Researcher: The target is an ankyrin repeat domain-containing protein from Nocardiaceae, possibly a single domain of it.

Target sequence: MTEPTPSDLTALRARAAGGDQDAIDELVEQGTVDDLRSLAAAGNSDAVDMLVERAGEREDRDELQRLAAGGSQDAADILEELDG

Starting minibinder, 81 residues: SIKSYKRAIKFYKILIKILKYLIKIFRKALKKAKASGNEAEAFIIRRILRLLRIALFRDKRLVKIYKRKKAREEEKEKKKQ

Structure prediction before any mutation:
Amino acid sequence: MTEPTPSDLTALRARAAGGDQDAIDELVEQGTVDDLRSLAAAGNSDAVDMLVERAGEREDRDELQRLAAGGSQDAADILEELDG
Amino acid sequence: SIKSYKRAIKFYKILIKILKYLIKIFRKALKKAKASGNEAEAFIIRRILRLLRIALFRDKRLVKIYKRKKAREEEKEKKKQ
């Protein structure tokens, strides 16, 4: 997996804003944390899942707590698993 | 193709079921390791769970992606008629 260039992300964002679901899927995979948070705020469950996955990989308890408070059962489960 | 997407969806749904089952087993093992104070075992089990969750999240996304691709291909076939 190669890192997208800034112009690649700009094109993806423009297509995603227009409702292109393929662009939205690519943005979830390749976008920044800010892209994911924007998509999650718009109701994209895949973006929420990606945020949870990344937070779990980093063992980022603060982010997992925020995601769990926002309704992610997966984030809550991961928090329980991390508790010693 | 529509057939190819349908097969992929079926395949990944099976993998998701297996991964959910494995996660359940390892969560139980983690609770036992914590209760017994076995820190080395708990550490190993947490790493296994992380890998299983990565695979599970990825397969869930693939199912959604293939379902959308299948629906779009079906729409294209209808418009050609």
């Amino acid at each position: 997996m190669t890192e997208p260039t800034p112009s690649d992300l700009t094109a993806l964002r423009a297509r995603a804003a227009g409702g292109d679901q393929d662009a939205i899927d690519e943005l979830v995979e390749q976008g920044t944390v800010d892209d994911l948070r924007s998509l999650a705020a718009a109701g994209n469950s895949d973006a929420v899942d990606m945020l949870v996955e990344r937070a779990g990989e980093r063992e980022d308890r603060d982010e997992l707590q925020r995601l769990a408070a926002g309704g992610s059962q997966d984030a809550a489960d991961i928090l329980e698993e991390l508790d010693g | 193709s529509i057939k190819s997407y349908k097969r992929a969806i079926k395949f990944y749904k099976i993998l998701i079921k297996i991964l959910k089952y494995l996660i359940k087993i390892f969560r139980k093992a983690l609770k036992k390791a914590k209760a017994s104070g076995n820190e080395a075992e708990a550490f190993i089990i947490r790493r296994i769970l992380r890998l299983l969750r990565i695979a599970l999240f990825r397969d869930k996304r693939l199912v959604k992606i293939y379902k959308r691709k299948k629906a779009r291909e079906e729409e294209k076939e209808k418009k050609k008629q």

How does the binder sit?

Modeller: Every structure and every effect on binding here is a computational judgement, with nothing measured. The binder lays its second helix along an acidic surface. Its R61, K64, R68 and R72 form salt bridges with the target's E29, D46, D25 and D22, while F57 and I54 pack mid-helix. Binder R47, R50 and R53 reach target E59 and E81, and the first helix meets the target's C-terminal end.

Researcher: Take the starting design as the baseline. Binder K64 hydrogen-bonds to target S45 and forms a salt bridge with D46. What does K64→L do?

Modeller: The modelled interface deteriorates, and no reliable pose emerges. Leucine can make neither polar interaction, which probably explains the loss.

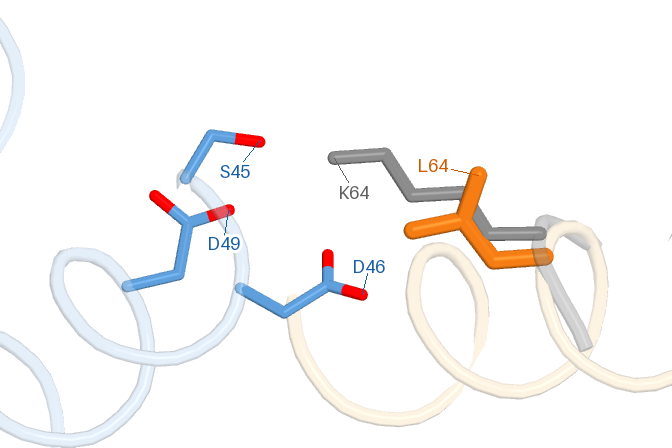
K64→L overlaid on the baseline pose near target S45, D46 and D49, with the old side chain gray, the new one orange and target residues blue. The close-ups each come from a single predicted structure, whose polar contacts are dashed; the text goes by what most predictions agree on, which may be fewer bonds.

Researcher: What about R47→W, R61→Y, K64→N and R68→T together? The old residues pair with target E59, E29, D46 and D25.

Modeller: This variant comes out far behind in the prediction, with its placement uncertain. Removing so much positive charge opposite carboxylates is the likely cause, though no single substitution can be blamed.

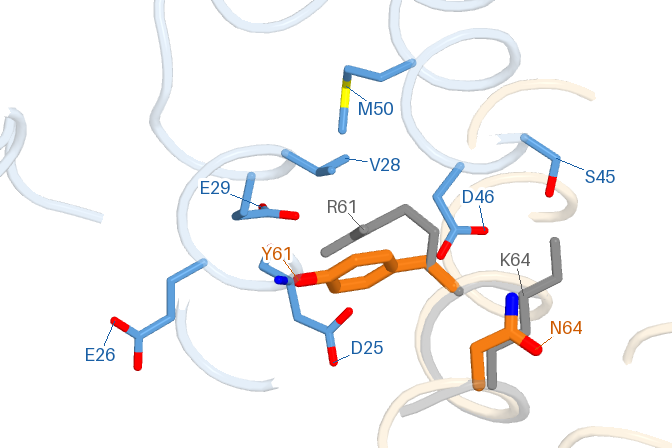
K64→N and R61→Y overlaid on the baseline pose near target E29, S45 and D46.

Researcher: And L30→D, R50→A, I54→T and R68→M? Binder L30 touches target E81, R50 and I54 touch E57, R50 also pairs with E59, and R68 pairs with D25 and D46.

Modeller: The modelled interface deteriorates sharply, leaving no trustworthy pose. The binder becomes less positive and loses hydrophobic side chains at once, so the causes are entangled.

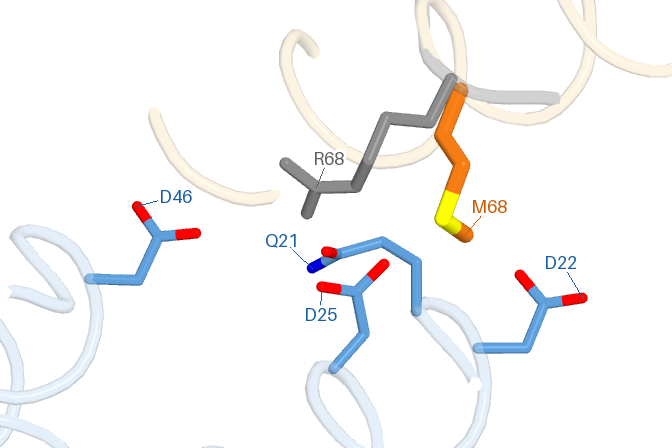
R68→M overlaid on the baseline pose near target Q21, D25 and D46.

Researcher: Binder F57 rests against target V52, E53 and D74. How does F57→V fare?

Modeller: It comes out ahead in the prediction and joins the baseline. Valine packs against target D49, binder I54 gains contact with E53, and binder R61 reaches D46 and the backbone of D25. The smaller side chain may let the helix settle more snugly.

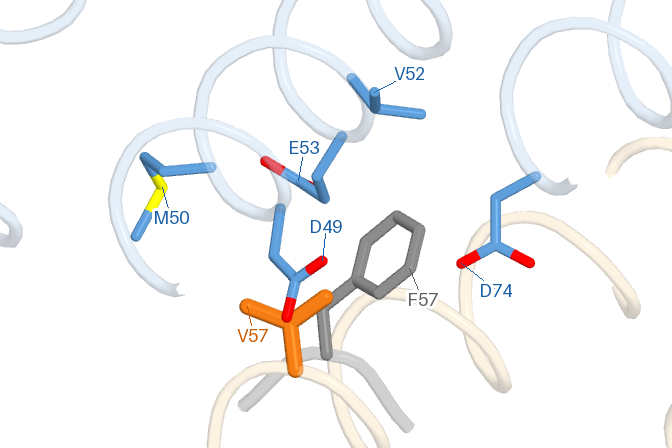
F57→V with target D49, V52, E53 and D74.

Researcher: In this baseline, binder R50 lies against target E57. What about R50→A alone?

Modeller: The modelled interface improves, so alanine stays. The pose shifts and A50 packs on target L82. Binder R46, R47 and R53 gain contacts with G84, E59 and D77, while R27 lets go of D77 and E80. A methyl group plausibly fits this nonpolar spot better than a long charged chain.

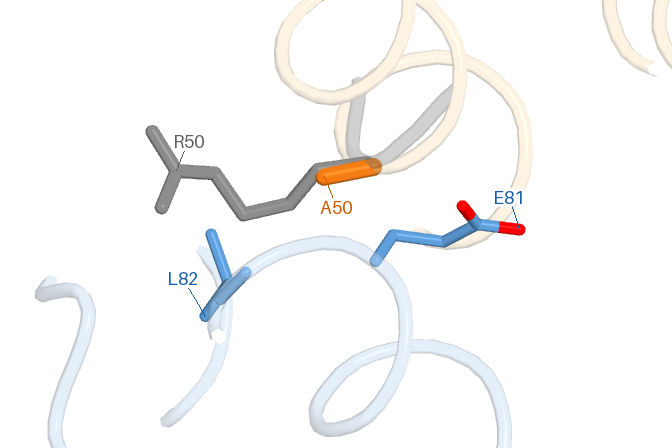
R50→A near target E81 and L82, with the old binder overlaid on the new pose.

Researcher: Binder L30 now only grazes target E81. And L30→D by itself?

Modeller: The prediction is about level, so leucine remains. Aspartate makes no lasting contact, suggesting that the position is peripheral in this pose.

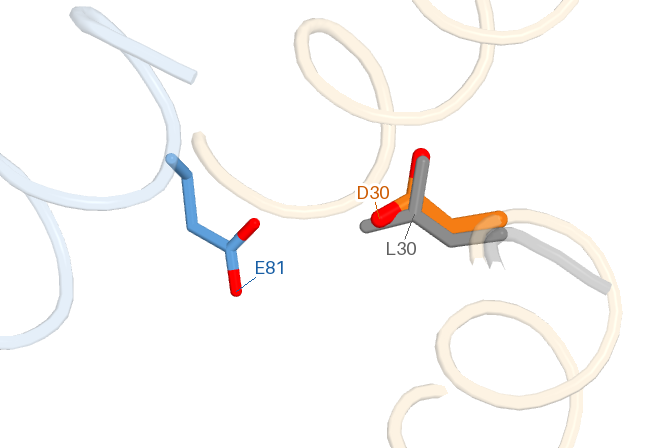
L30→D beside target E81.

Researcher: Binder R72 packs on target Q21 and pairs with D22 and D25. What does R72→Y give?

Modeller: That variant falls behind in the prediction. Tyrosine finds no stable partner, although binder R68 picks up Q21. A neutral ring apparently cannot replace a positive charge between these aspartates.

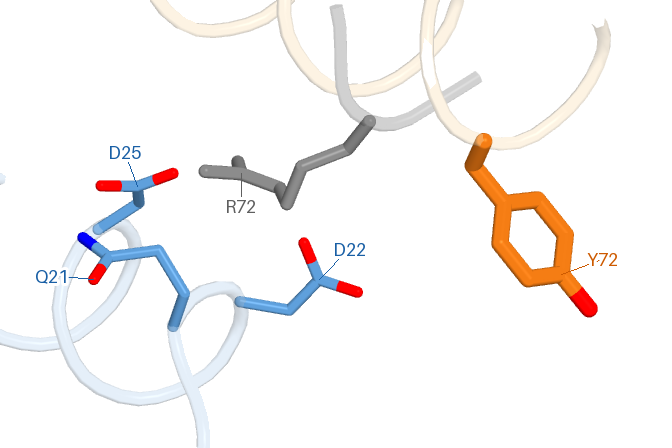
R72→Y with target Q21, D22 and D25.

Researcher: What about K69→P? That lysine just brushes target D22 and D25.

Modeller: The modelled interface deteriorates badly, and the binder has no dependable placement. Such light contacts hardly explain it. Proline lacks a backbone amide hydrogen and probably disrupts the helix beside binder R68 and R72.

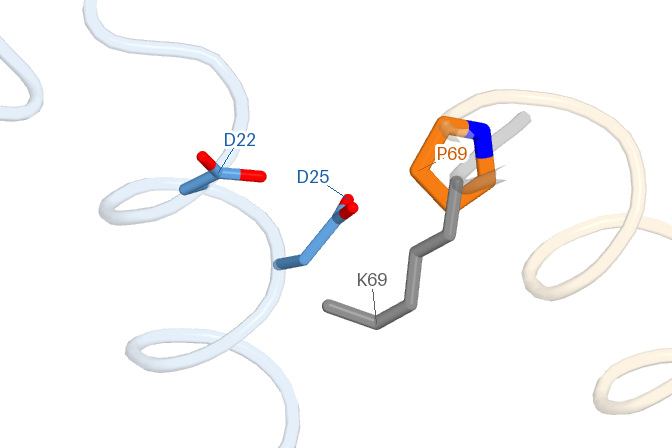
K69→P overlaid on the baseline pose near target D22 and D25.

Researcher: Binder A50 sits against target L82. How does A50→S compare?

Modeller: Serine comes out behind in the prediction, only skimming target E57. The pose shifts: binder R27 regains D77 and E80, while R46, L49 and R53 lose contacts with G84, E81 and D77. Since alanine beats both arginine and serine, the site seems to favor something both small and nonpolar.

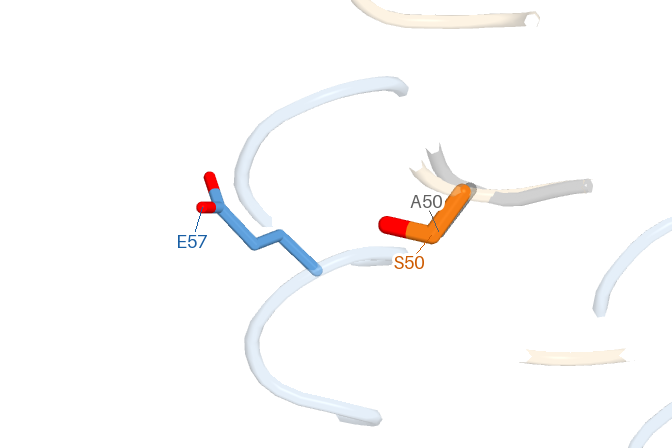
A50→S near target E57, with the old binder overlaid on the new pose.

Researcher: Binder I65 lies at the fringe of target D25, E29 and D46. What happens with I65→L?

Modeller: The modelled interface improves, and leucine enters the baseline. It packs against target D25. Branching farther from the backbone may give it a better reach, and leucine also suits helices better.

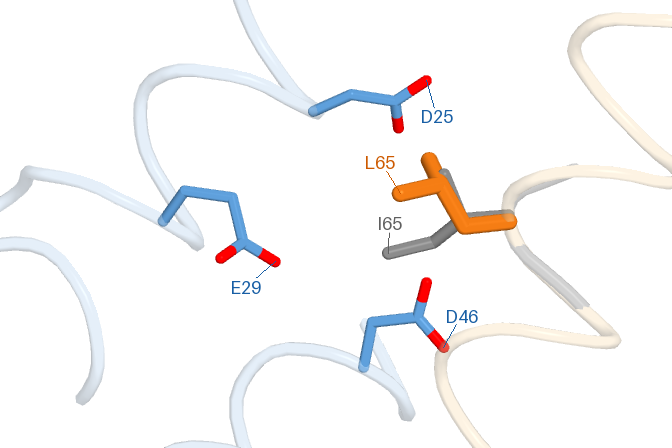
I65→L with target D25, E29 and D46.

Researcher: And I54→V, where isoleucine contacts target G56, E57 and I78?

Modeller: There is little predicted difference, and isoleucine stays. Valine keeps G56 and I78 but misses E57, so that contact looks dispensable.

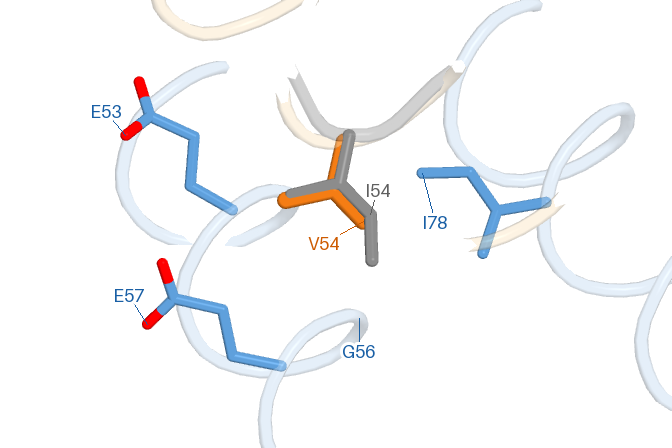
I54→V with target G56, E57 and I78.

Researcher: Binder L49 leans on target E81. What about L49→I?

Modeller: The modelled interface holds steady, so the baseline stands. Isoleucine also packs on E81, although binder R53 stops doing so. Either aliphatic shape seems adequate.

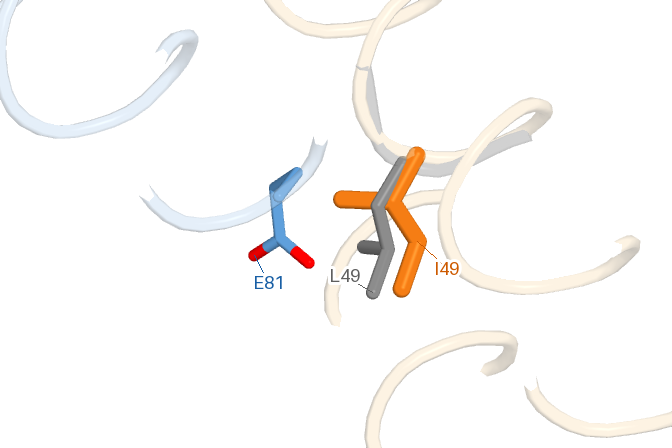
L49→I beside target E81.

Researcher: Binder R58 packs against target E53. What does R58→A do?

Modeller: It comes out far behind in the prediction. Alanine has no persistent contact, and the pose shifts. Binder R46, R47 and L49 lose target G84, E59 and E81, while R27 returns to D77 and E80. Arginine may help hold the helix in place through reach and charge, though its modest packing does not fully explain so large an effect.

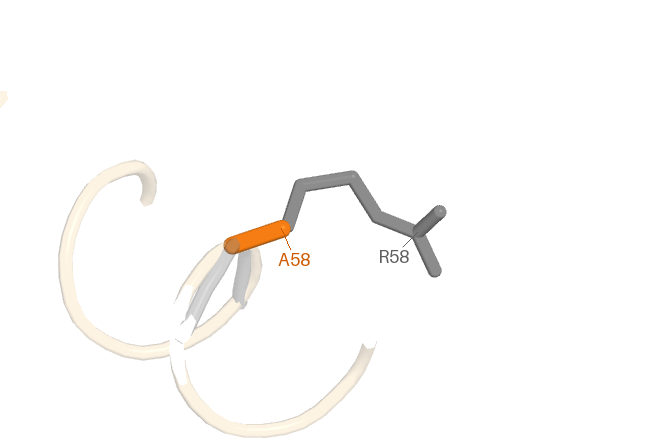
R58→A, with the old binder overlaid on the new pose and no target residue near enough to draw.

Researcher: Consider R7→A, I48→T, R53→L and K64→R together. Binder R7 and I48 have no regular target partner, R53 pairs with target D77 and E81, and K64 with D46 and D49.

Modeller: The modelled interface improves, and all four carry forward. Binder L53 packs on target D77 and I78, R64 keeps the lysine's salt bridges, and A7 and T48 stay out of contact. Binder I54, V57 and R61 give up packing on E57, V52 and D49, respectively. Hydrophobic contact with I78 could be the benefit, but no variant isolates it.

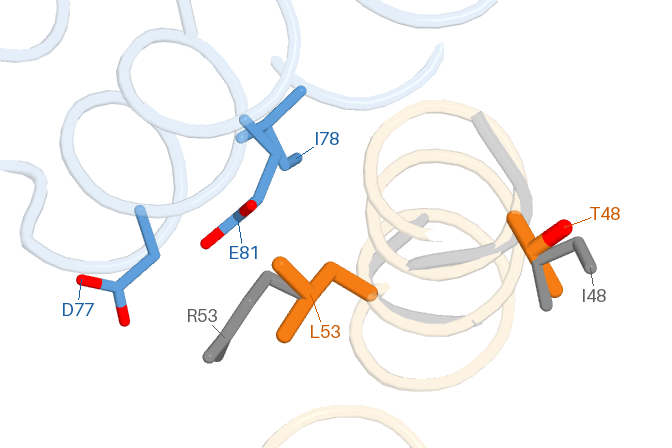
R53→L and I48→T with target D77, I78 and E81.

Researcher: Binder R47 pairs with target E59 but also lies near the target's own R61. How about R47→M?

Modeller: The two tie in the prediction, roughly, and arginine stays. Methionine packs on target L82. New packing and relief from like-charge repulsion may offset the lost salt bridge.

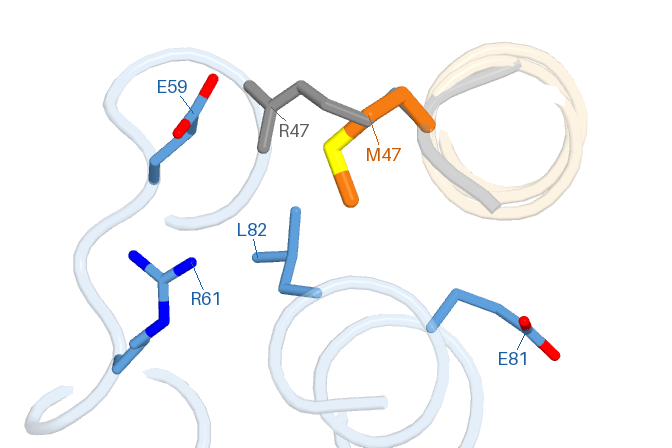
R47→M with target E59, R61, E81 and L82.

Researcher: What about E39→K, at a binder position with no consistent target contact?

Modeller: The modelled interface is essentially unchanged, and so is the baseline. Lysine finds no partner either, so extra positive charge seems of little use here.

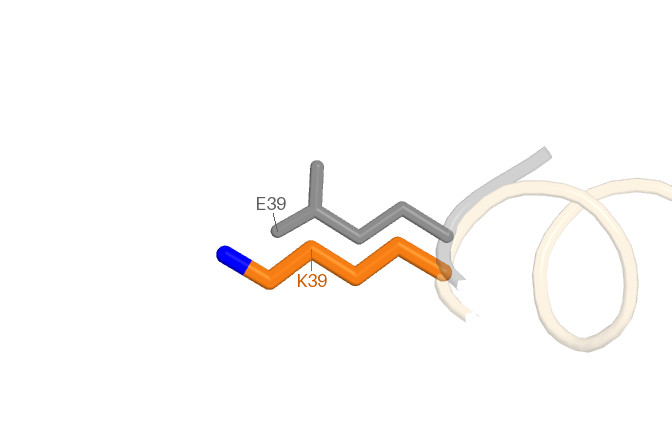
E39→K, with no target residue near enough to draw.

Researcher: Binder L30 still only brushes target E81. What does L30→Y give?

Modeller: It comes out about even in the prediction and is not kept. Tyrosine, like aspartate, makes no sustained contact, again suggesting a peripheral position.

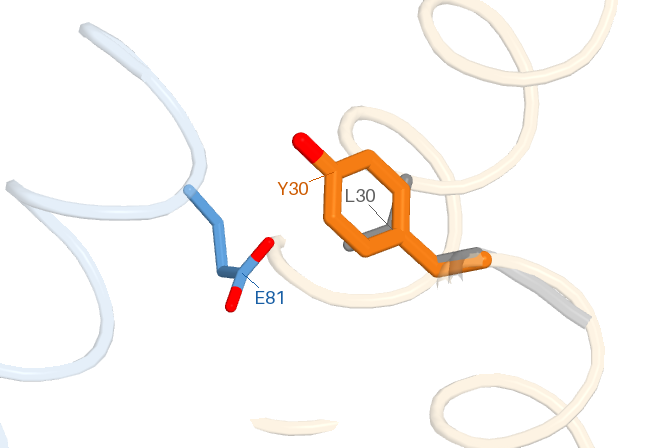
L30→Y beside target E81.

Researcher: And R46→Y, A50→D, L53→N and R61→Y together? Binder R46 touches target E81 and G84, A50 touches L82, L53 touches D77 and I78, and R61 pairs with E29 and E53.

Modeller: The modelled interface deteriorates severely, with no credible pose. Polar groups replace nonpolar packing and the binder loses positive charge. Either could hurt, and their shares cannot be separated.

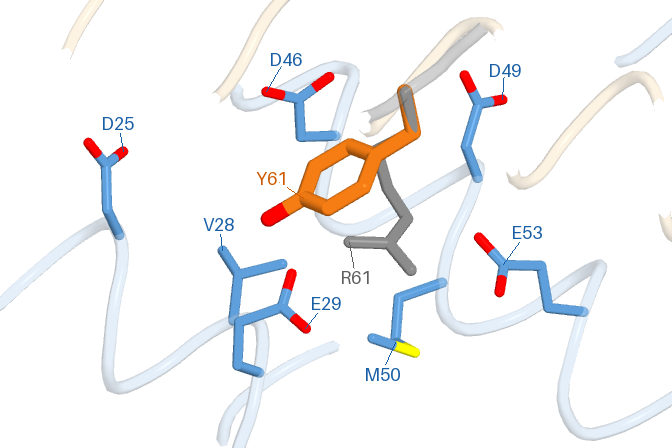
R61→Y overlaid on the baseline pose near target E29, D46 and E53.

Researcher: What about I2→V, K34→Q, R47→K and L49→I? Binder I2 and K34 hold no target contact in this baseline, R47 pairs with target E59, and L49 packs on E81.

Modeller: The prediction hardly moves, so none is adopted. Binder K47 keeps the salt bridge and remains near target R61, I49 keeps E81, and V2 and Q34 stay unengaged. The chemistry at the interface is largely preserved, which likely explains the tie.

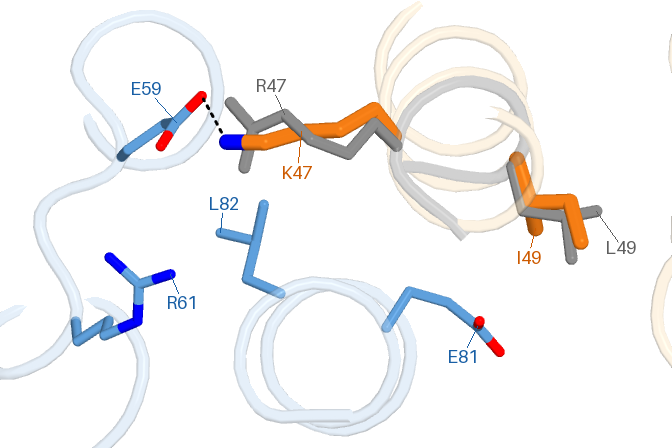
R47→K and L49→I with target E59, R61, E81 and L82.

Researcher: Which design is best overall?

Modeller: The one carrying R7→A, I48→T, R50→A, R53→L, F57→V, K64→R and I65→L. It comes out far ahead of the start in the prediction, with a confidently modelled interface.

Final sequence: SIKSYKAAIKFYKILIKILKYLIKIFRKALKKAKASGNEAEAFIIRRTLALLLIALVRDKRLVRLYKRKKAREEEKEKKKQ

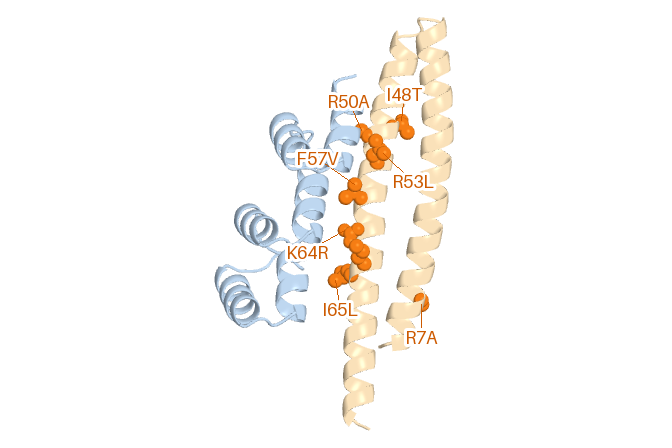
The final complex, with the target pale blue, the binder pale orange and side chains that differ from the start as orange spheres.

Researcher: What does this target want from a binder?

Modeller: The predictions favor an unbroken helix with a positive stretch and a compact nonpolar patch. Binder R61, R64, R68 and R72 face the target's D22, D25, E29, D46, D49 and E53. Single substitutions support keeping the charge at 64 and 72 and the arginine at 58, while the case for 61 and 68 rests on contacts and combined changes.

For packing, they favor alanine at binder position 50 against target L82, valine over phenylalanine at 57, and leucine at 65. Aliphatic side chains at 53 and 54 cover target I78, though L53 is supported only as part of a group. Binder positions 30, 39, 47 and 49 tolerate the alternatives tried.

The predictions argue against proline in the contact helix, a polar or long charged side chain at 50, and stripping away the positive charges that face the target's carboxylates. Even on this acidic target, some positions fare better in the model with a small hydrophobic residue than with arginine.